Q: What is the target?

A: A DUF4268 domain-containing protein from Bacillota, possibly just one domain of it. The binder, a nanobody, meets a mostly helical site. All structures and binding changes here are computed, not measured.

Q: These are the sequences, each numbered sequentially rather than by an antibody scheme.

Target: MFFRKKADEEMLKFFWAWFEQNEEWIIATSKTDRMAVVNAVDEKLSPAFACYHVEIEFQLGYNDGHGEFFFFDLNKRALRKDAEKLASLMPAKLQQNWTFIIEH

Starting binder: QVKLEESGGGLVQAGGSLRLSCAASGRTGSTDALGWFRQTPGKERELVAAIFLRERTTHYADSVKGRFTISRDNAKSTVYLQMNSLKPEDTAVYYCAADDLRTAKIYWGPGTQVTVSS

Backbone model:
């Protein structure tokens, strides 16, 4: 059995730092140009998952002062474990206004 | 590929200041973020500060906000971390990092020790 590579944890930390620092842009732009937000998130996040050679799937929503980040595990156990790691690295301040949800 | 070298670490008393430098050389055209991580033995690397080059925004860990400032020169060859009001808890090896989204890699410097005595 080959050793499986994991998502790059330090890239995940850069991602959350970017998300937190650019949260106002994300919220405002999601109302007027959702695809710009999706493309930016994909660009910043996908490199951390390059070891899987699969496009990650996610959805963002923001309503009534609260955001939801849905990450799809694509029914892959290894990807779900790395999605759980991504969730665990979410800054506490960001968690006050955002819920991270791993979906099947 | 990019090569990073840190300098400016050392021993300083609590309440003092240090300025870390990170010289970047080599191919830097696809770098998206430059930052500083720090690590103490037995712990994961902590992101301390970052510059997101395209967004022209900076990020700081809550533990260093108001005390540390990340910057870079206009030639974009050197990144700095100004560390003021240092505390013993800031003692760590500090690493310069470049996040390259095209290659899906982070490039690291060898690290520089910062020791803050009480």
């Amino acid at each position: 059995m080959f050793f499986r590579k994991k998502a790059d944890e330090e890239m995940l930390k850069f991602f959350w730092a970017w998300f937190e620092q650019n949260e106002e842009w994300i919220i405002a732009t999601s109302k007027t140009d959702r695809m710009a937000v999706v493309n930016a998130v994909d660009e910043k996040l996908s490199p951390a998952f390059a070891c899987y050679h699969v496009e990650i799937e996610f959805q963002l929503g923001y309503n009534d002062g609260h955001g939801e980040f849905f990450f799809f595990d694509l029914n892959k156990r290894a990807l779900r474990k790395d999605a759980e790691k991504l969730a665990s690295l979410m800054p506490a301040k960001l968690q006050q206004n955002w819920t991270f949800i791993i979906e099947h | 590929q990019v090569k990073l070298e840190e300098s400016g670490g050392g021993l300083v008393q609590a309440g003092g200041s240090l300025r870390l430098s990170c010289a970047a050389s080599g191919r830097t055209g696809s770098t998206d973020a430059l930052g500083w991580f720090r690590q103490t033995p037995g712990k994961e690397r902590e992101l301390v500060a970052a510059i997101f080059l395209r967004e022209r925004t900076t990020h700081y860990a809550d533990s260093v906000k108001g005390r540390f400032t990340i910057s870079r020169d206009n030639a974009k060859s050197t990144v700095y971390l100004q560390m003021n009001s240092l505390k013993p808890e800031d003692t760590a090896v500090y690493y310069c990092a470049a996040d390259d989204l095209r290659t899906a890699k982070i490039y690291w410097g060898p690290g520089t020790q910062v020791t803050v005595s009480s």

What lines the site?

A: The target's hydrophobic Met11, Phe14, Ala17, Trp18 and Pro47, with charged residues including Glu10, Lys13, Glu43 and Lys44. Every substitution is in the binder, and each variant is compared with the reference, the best design so far.

Q: Thr28, in CDR1, has no lasting target contact. My claim is that Thr28Ile improves binding. Agree or disagree?

A: Agree, it is predicted to bind better and becomes the reference. Isoleucine makes no lasting contact either, so the interface does not explain the gain.

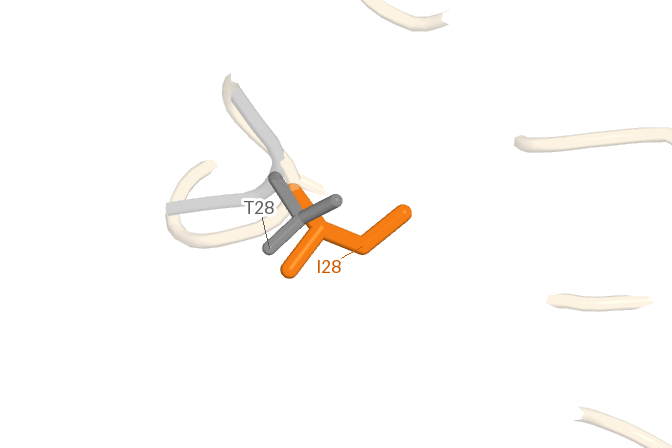
Thr28Ile, with no target residue near enough to draw; close-ups show old side chains gray, new ones orange and target residues blue. Only one of the repeated predictions is pictured each time, with dashes for its possible hydrogen bonds; some don't hold up in repeat predictions, and the text doesn't count them.

Q: Phe52, in CDR2, lies against target Phe14, Ala17 and Trp18. Should Phe52Val keep, gain or lose binding?

A: It is predicted to lose heavily, with no reliable placement on the target. Valine probably cannot replace the ring's broad contact with these aromatic neighbors.

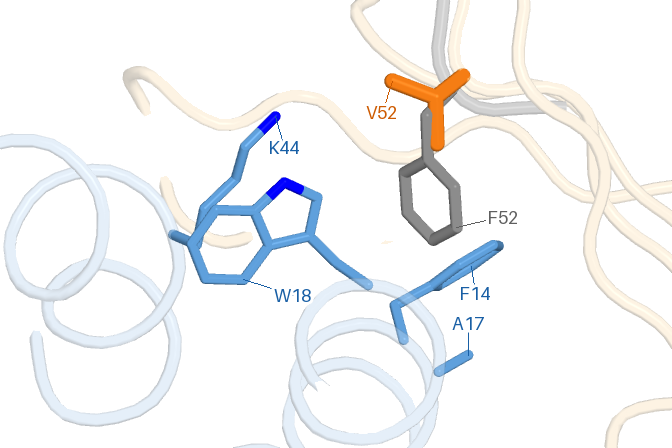
Phe52Val overlaid on the reference pose, with target Phe14, Ala17, Trp18 and Lys44.

Q: In CDR1, Asp32 forms a salt bridge with target Lys44, and Ala33 rests on target Phe14. How does Asp32Glu with Ala33Gly stack up?

A: Far behind in predicted binding. Glu32 keeps the bridge but approaches the target's like-charged Glu43, while Gly33 only grazes Phe14. Repulsion or lost packing could be responsible.

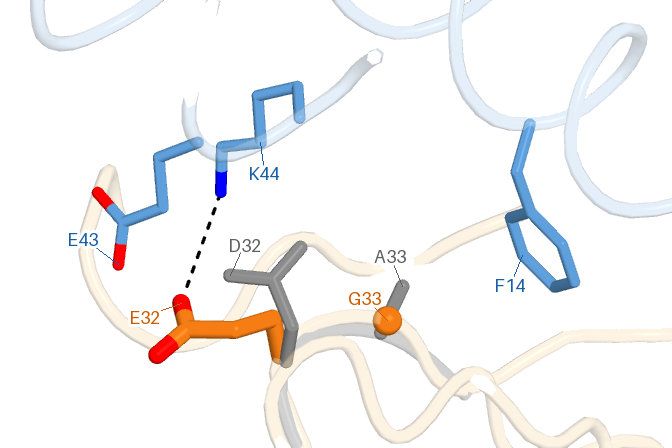
Asp32Glu and Ala33Gly, with target Phe14, Glu43 and Lys44.

Q: In what direction would Asp32Ser, at that same bridging aspartate, move binding?

A: Sharply downward, as modelled. Neutral serine scarcely reaches target Lys44, and binder Leu101 also loses contact with that lysine. Losing the charge pair may loosen this edge.

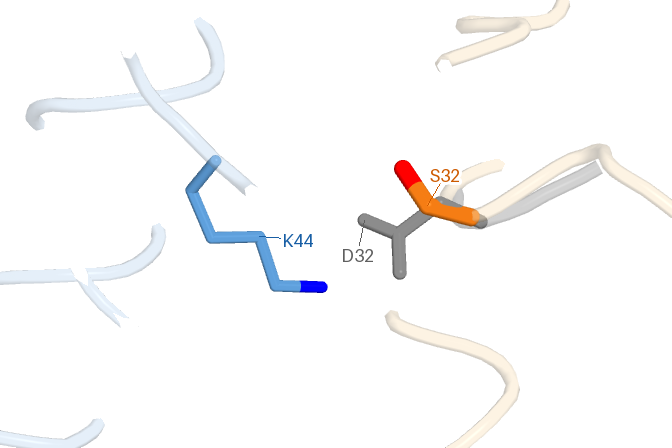
Asp32Ser, with target Lys44.

Q: Gly35, in CDR1, just brushes target Phe14. Suppose I claim Gly35Tyr binds better?

A: Disagree; the prediction is far worse, and the binder's position becomes uncertain. A tyrosine ring probably crowds the space Phe14 occupies.

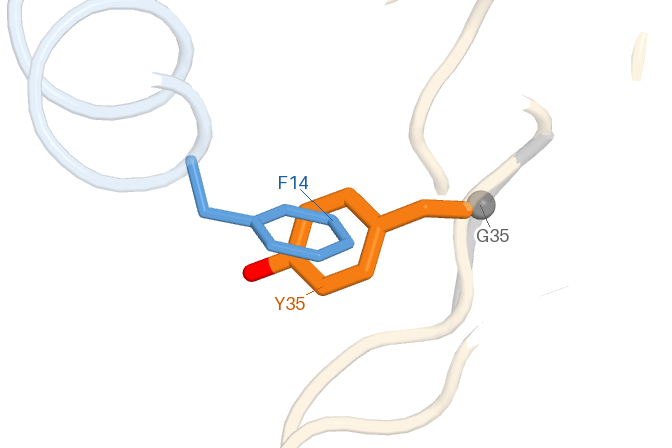
Gly35Tyr overlaid on the reference pose, with target Phe14.

Q: In CDR3, Asp100 grazes target Met11, and Ile106 sits against target Glu10, Met11 and Phe14. Does Asp100Leu with Ile106Arg keep, gain or lose binding?

A: A large loss is expected, and no dependable complex emerges. Arginine may bring charge into a largely hydrophobic contact, though either substitution could be responsible.

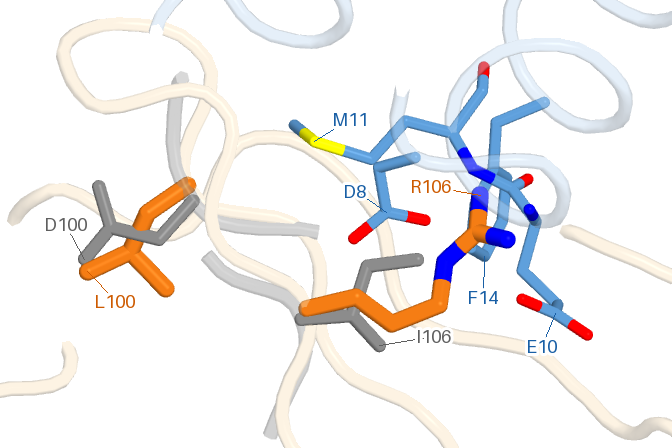
Asp100Leu and Ile106Arg overlaid on the reference pose, with target Asp8, Glu10, Met11 and Phe14.

Q: How does Phe52Leu compare, replacing the ring beside target Phe14, Ala17 and Trp18?

A: Far behind in the predictions, without a trustworthy binding mode. Leucine and valine are both hydrophobic, so the ring's size and flatness seem to matter.

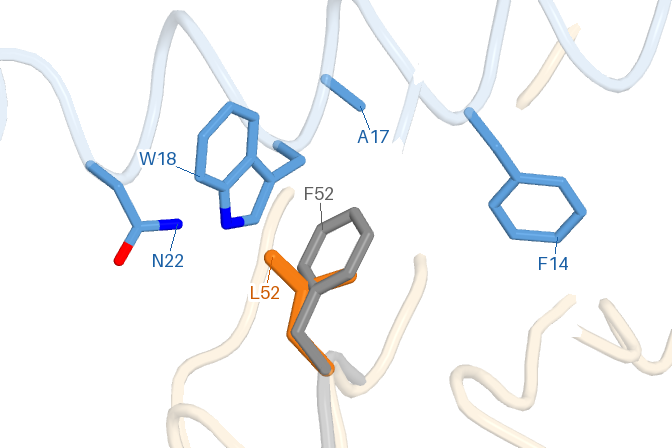
Phe52Leu overlaid on the reference pose, with target Phe14, Ala17, Trp18 and Asn22.

Q: Gly29, in CDR1, has no consistent target contact, and Asp100 skims target Met11. Which way would Gly29Ser with Asp100Ala move binding?

A: Upward, by prediction, and both enter the reference. Neither new residue holds a target contact, so the cause is unclear and neither can be credited alone.

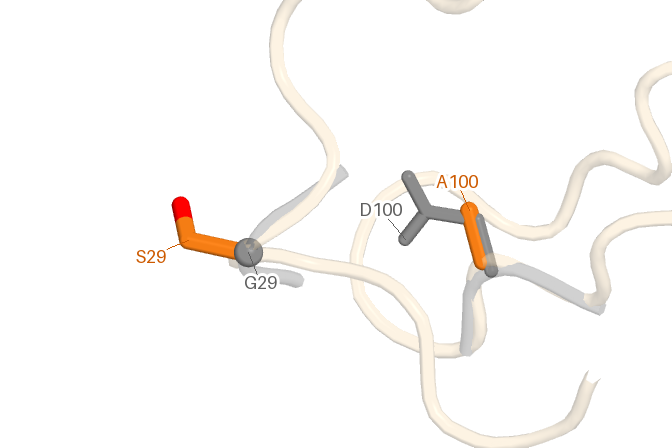
Gly29Ser and Asp100Ala, with no target residue near enough to draw.

Q: Arg54, in CDR2, forms a salt bridge with target Glu43. I claim Arg54Lys binds better. Agreed?

A: No; predicted binding is about equal, so Arg54 stays. Lysine keeps the bridge, suggesting that either positive side chain serves.

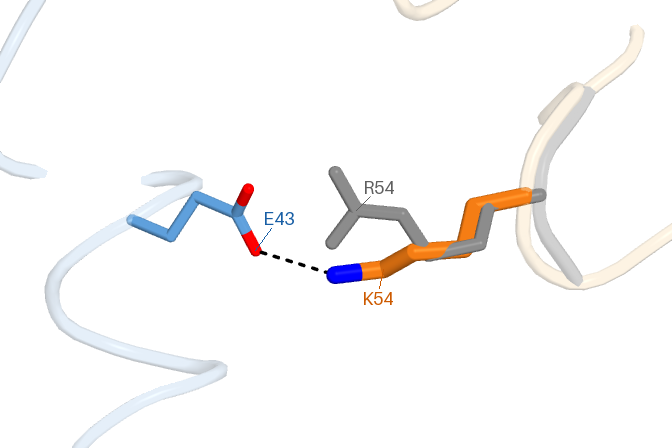
Arg54Lys, with target Glu43.

Q: Glu55, in CDR2, lies against and hydrogen-bonds to target Trp18, and pairs with target Lys44. Leu101, in CDR3, contacts target Glu43, Lys44 and Pro47. Should Glu55Lys with Leu101Ile keep, gain or lose binding?

A: A severe loss is predicted, with no convincing placement. Reversing the charge beside Lys44 plausibly causes repulsion, but isoleucine's different branching may also contribute.

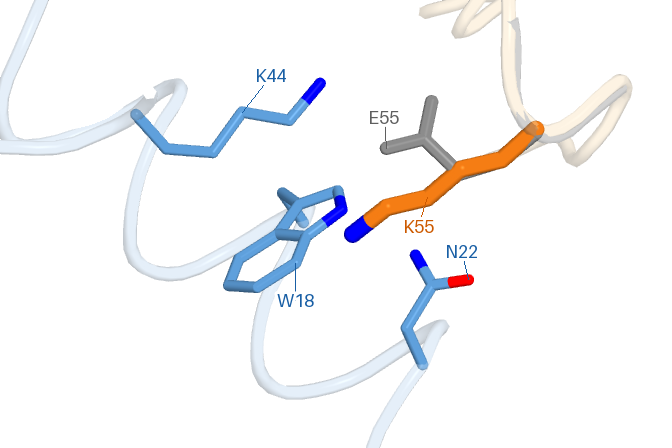
Glu55Lys overlaid on the reference pose, with target Trp18, Asn22 and Lys44.

Q: Gly35 and Ile106 both border target Phe14, the isoleucine also touching target Glu10 and Met11. How does Gly35Arg with Ile106Tyr stack up?

A: Far behind in modelled binding, with the complex left uncertain. Both add bulk near Phe14, so crowding by either is plausible.

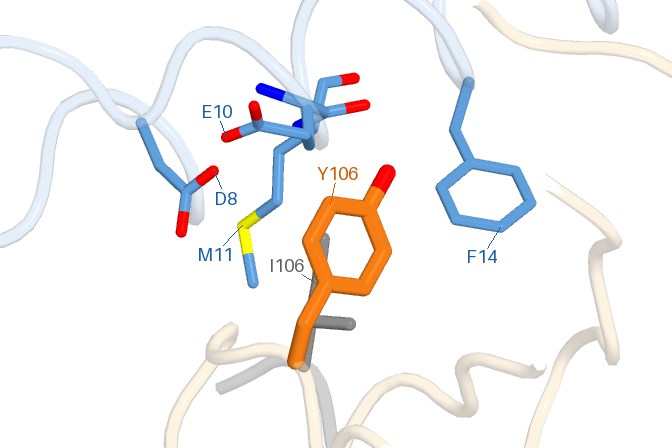
Ile106Tyr overlaid on the reference pose, with target Asp8, Glu10, Met11 and Phe14.

Q: Glu55 engages target Trp18 and Lys44, while nearby Thr57 lightly touches target Gln21 and Asn22. Where would Glu55Trp with Thr57His take binding?

A: Steeply downward in the predictions, which cannot place the binder reliably. Both variants that remove the acid at 55 suffer, hinting that it matters, though each carries another substitution.

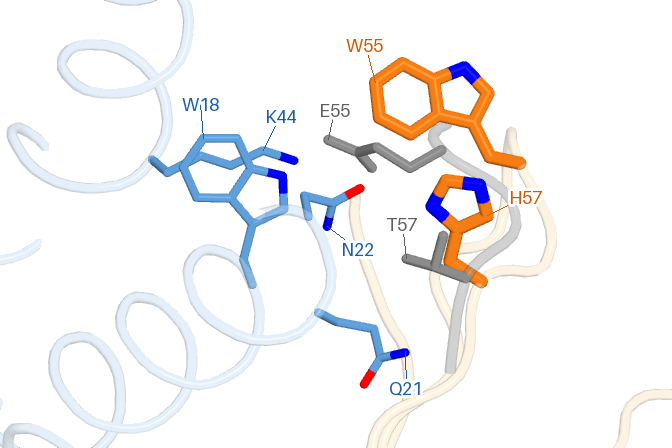
Glu55Trp and Thr57His overlaid on the reference pose, with target Trp18, Gln21, Asn22 and Lys44.

Q: Ala33 rests on target Phe14. Ala33Tyr binds better: agree or disagree?

A: Disagree; it is expected to bind far worse, with no settled orientation. A gap that fits a methyl group probably cannot take a ring.

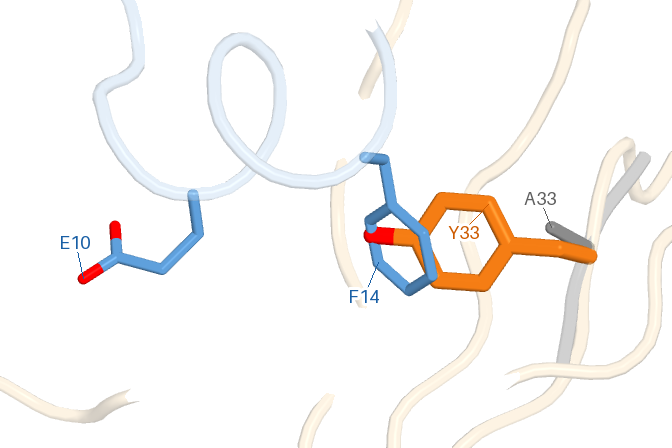
Ala33Tyr overlaid on the reference pose, with target Glu10 and Phe14.

Q: Arg54 pairs with target Glu43. Would Arg54Leu keep, gain or lose binding?

A: It is predicted to lose binding. Leucine makes no lasting contact, and binder Leu101 also leaves Glu43. The missing positive charge is the likely cause.

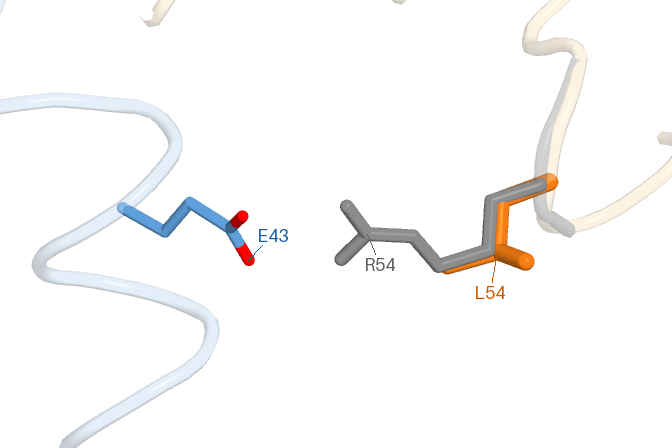
Arg54Leu, with target Glu43.

Q: Asp99, in CDR3, lies against target Phe14, and Ile106 against target Glu10, Met11 and Phe14. How does Asp99Gly with Ile106Leu compare?

A: Far behind in computed binding. Gly99 loses contact, Leu106 keeps Met11 and Phe14 but drops Glu10, and binder Leu101 trades target Glu43 for Met11. Thinner packing from either substitution may explain it.

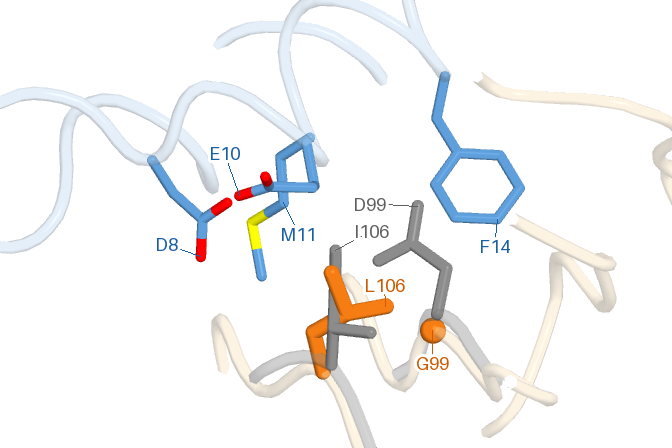
Asp99Gly and Ile106Leu, with target Asp8, Glu10, Met11 and Phe14.

Q: In what direction would Arg54Ile, at the partner of target Glu43, move binding?

A: Far downward, as predicted. Like leucine, isoleucine forms no bridge or other lasting contact. The contacts do not show why it suffers more.

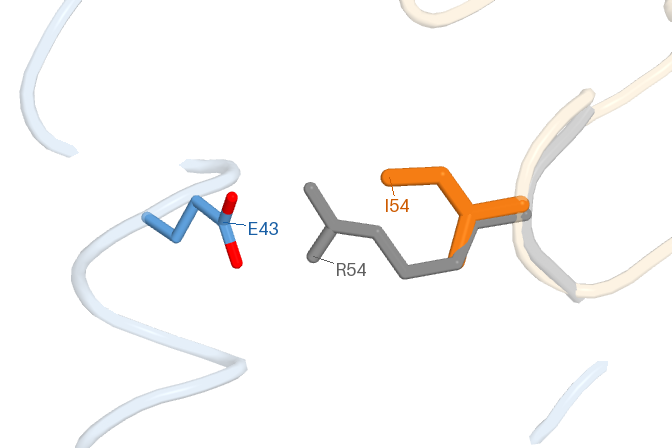
Arg54Ile, with target Glu43.

Q: Asp99 sits against target Phe14. I claim Asp99Leu binds better. Agree?

A: Agree, predicted binding improves, and it becomes the reference. Leucine contacts both Phe14 and target Met11, although binder Leu101 loses target Glu43. A nonpolar side chain probably suits this oily patch better than an acid, which is costly to strip of water.

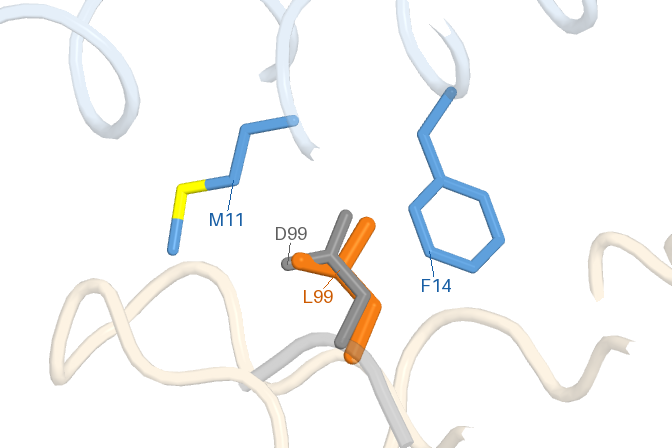
Asp99Leu, with target Met11 and Phe14.

Q: Which design is best overall?

A: The one carrying Thr28Ile, Gly29Ser, Asp100Ala and Asp99Leu. It has a confidently modelled interface and is predicted to bind far better than the start.

Final binder: QVKLEESGGGLVQAGGSLRLSCAASGRISSTDALGWFRQTPGKERELVAAIFLRERTTHYADSVKGRFTISRDNAKSTVYLQMNSLKPEDTAVYYCAALALRTAKIYWGPGTQVTVSS

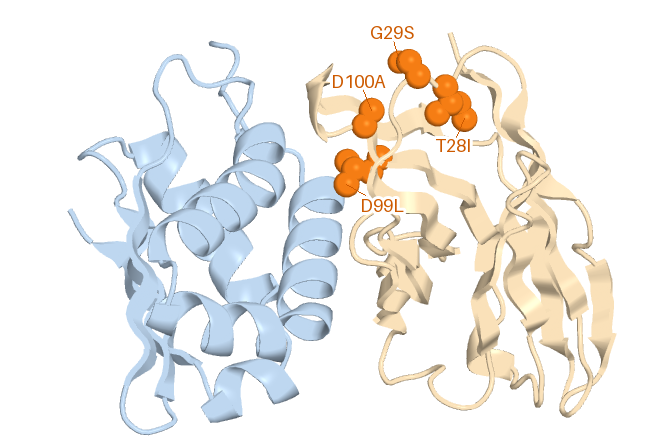
The final complex, target pale blue and binder pale orange, with side chains that differ from the start as orange spheres.

Q: What does this target want from a binder?

A: The predictions favor a snug hydrophobic pocket around target Phe14: an aromatic ring at binder 52, small residues at 33 and 35, and leucine at 99. Binder Phe37, Leu47, Ala50 and Ile106 complete it, though Ile106 is never varied alone.

Around that pocket, they favor arginine or lysine at binder 54 facing target Glu43 and, less certainly, glutamate at 55 facing target Trp18 and Lys44. Binder Asp32 fares better than serine, although its bridge to Lys44 is absent from the final model. Binder Glu44, never varied, pairs with target Lys13 and Lys85.

They disfavor bulky residues at binder 33 or 35, smaller aliphatic ones at 52, and hydrophobic replacements for the charge at 54.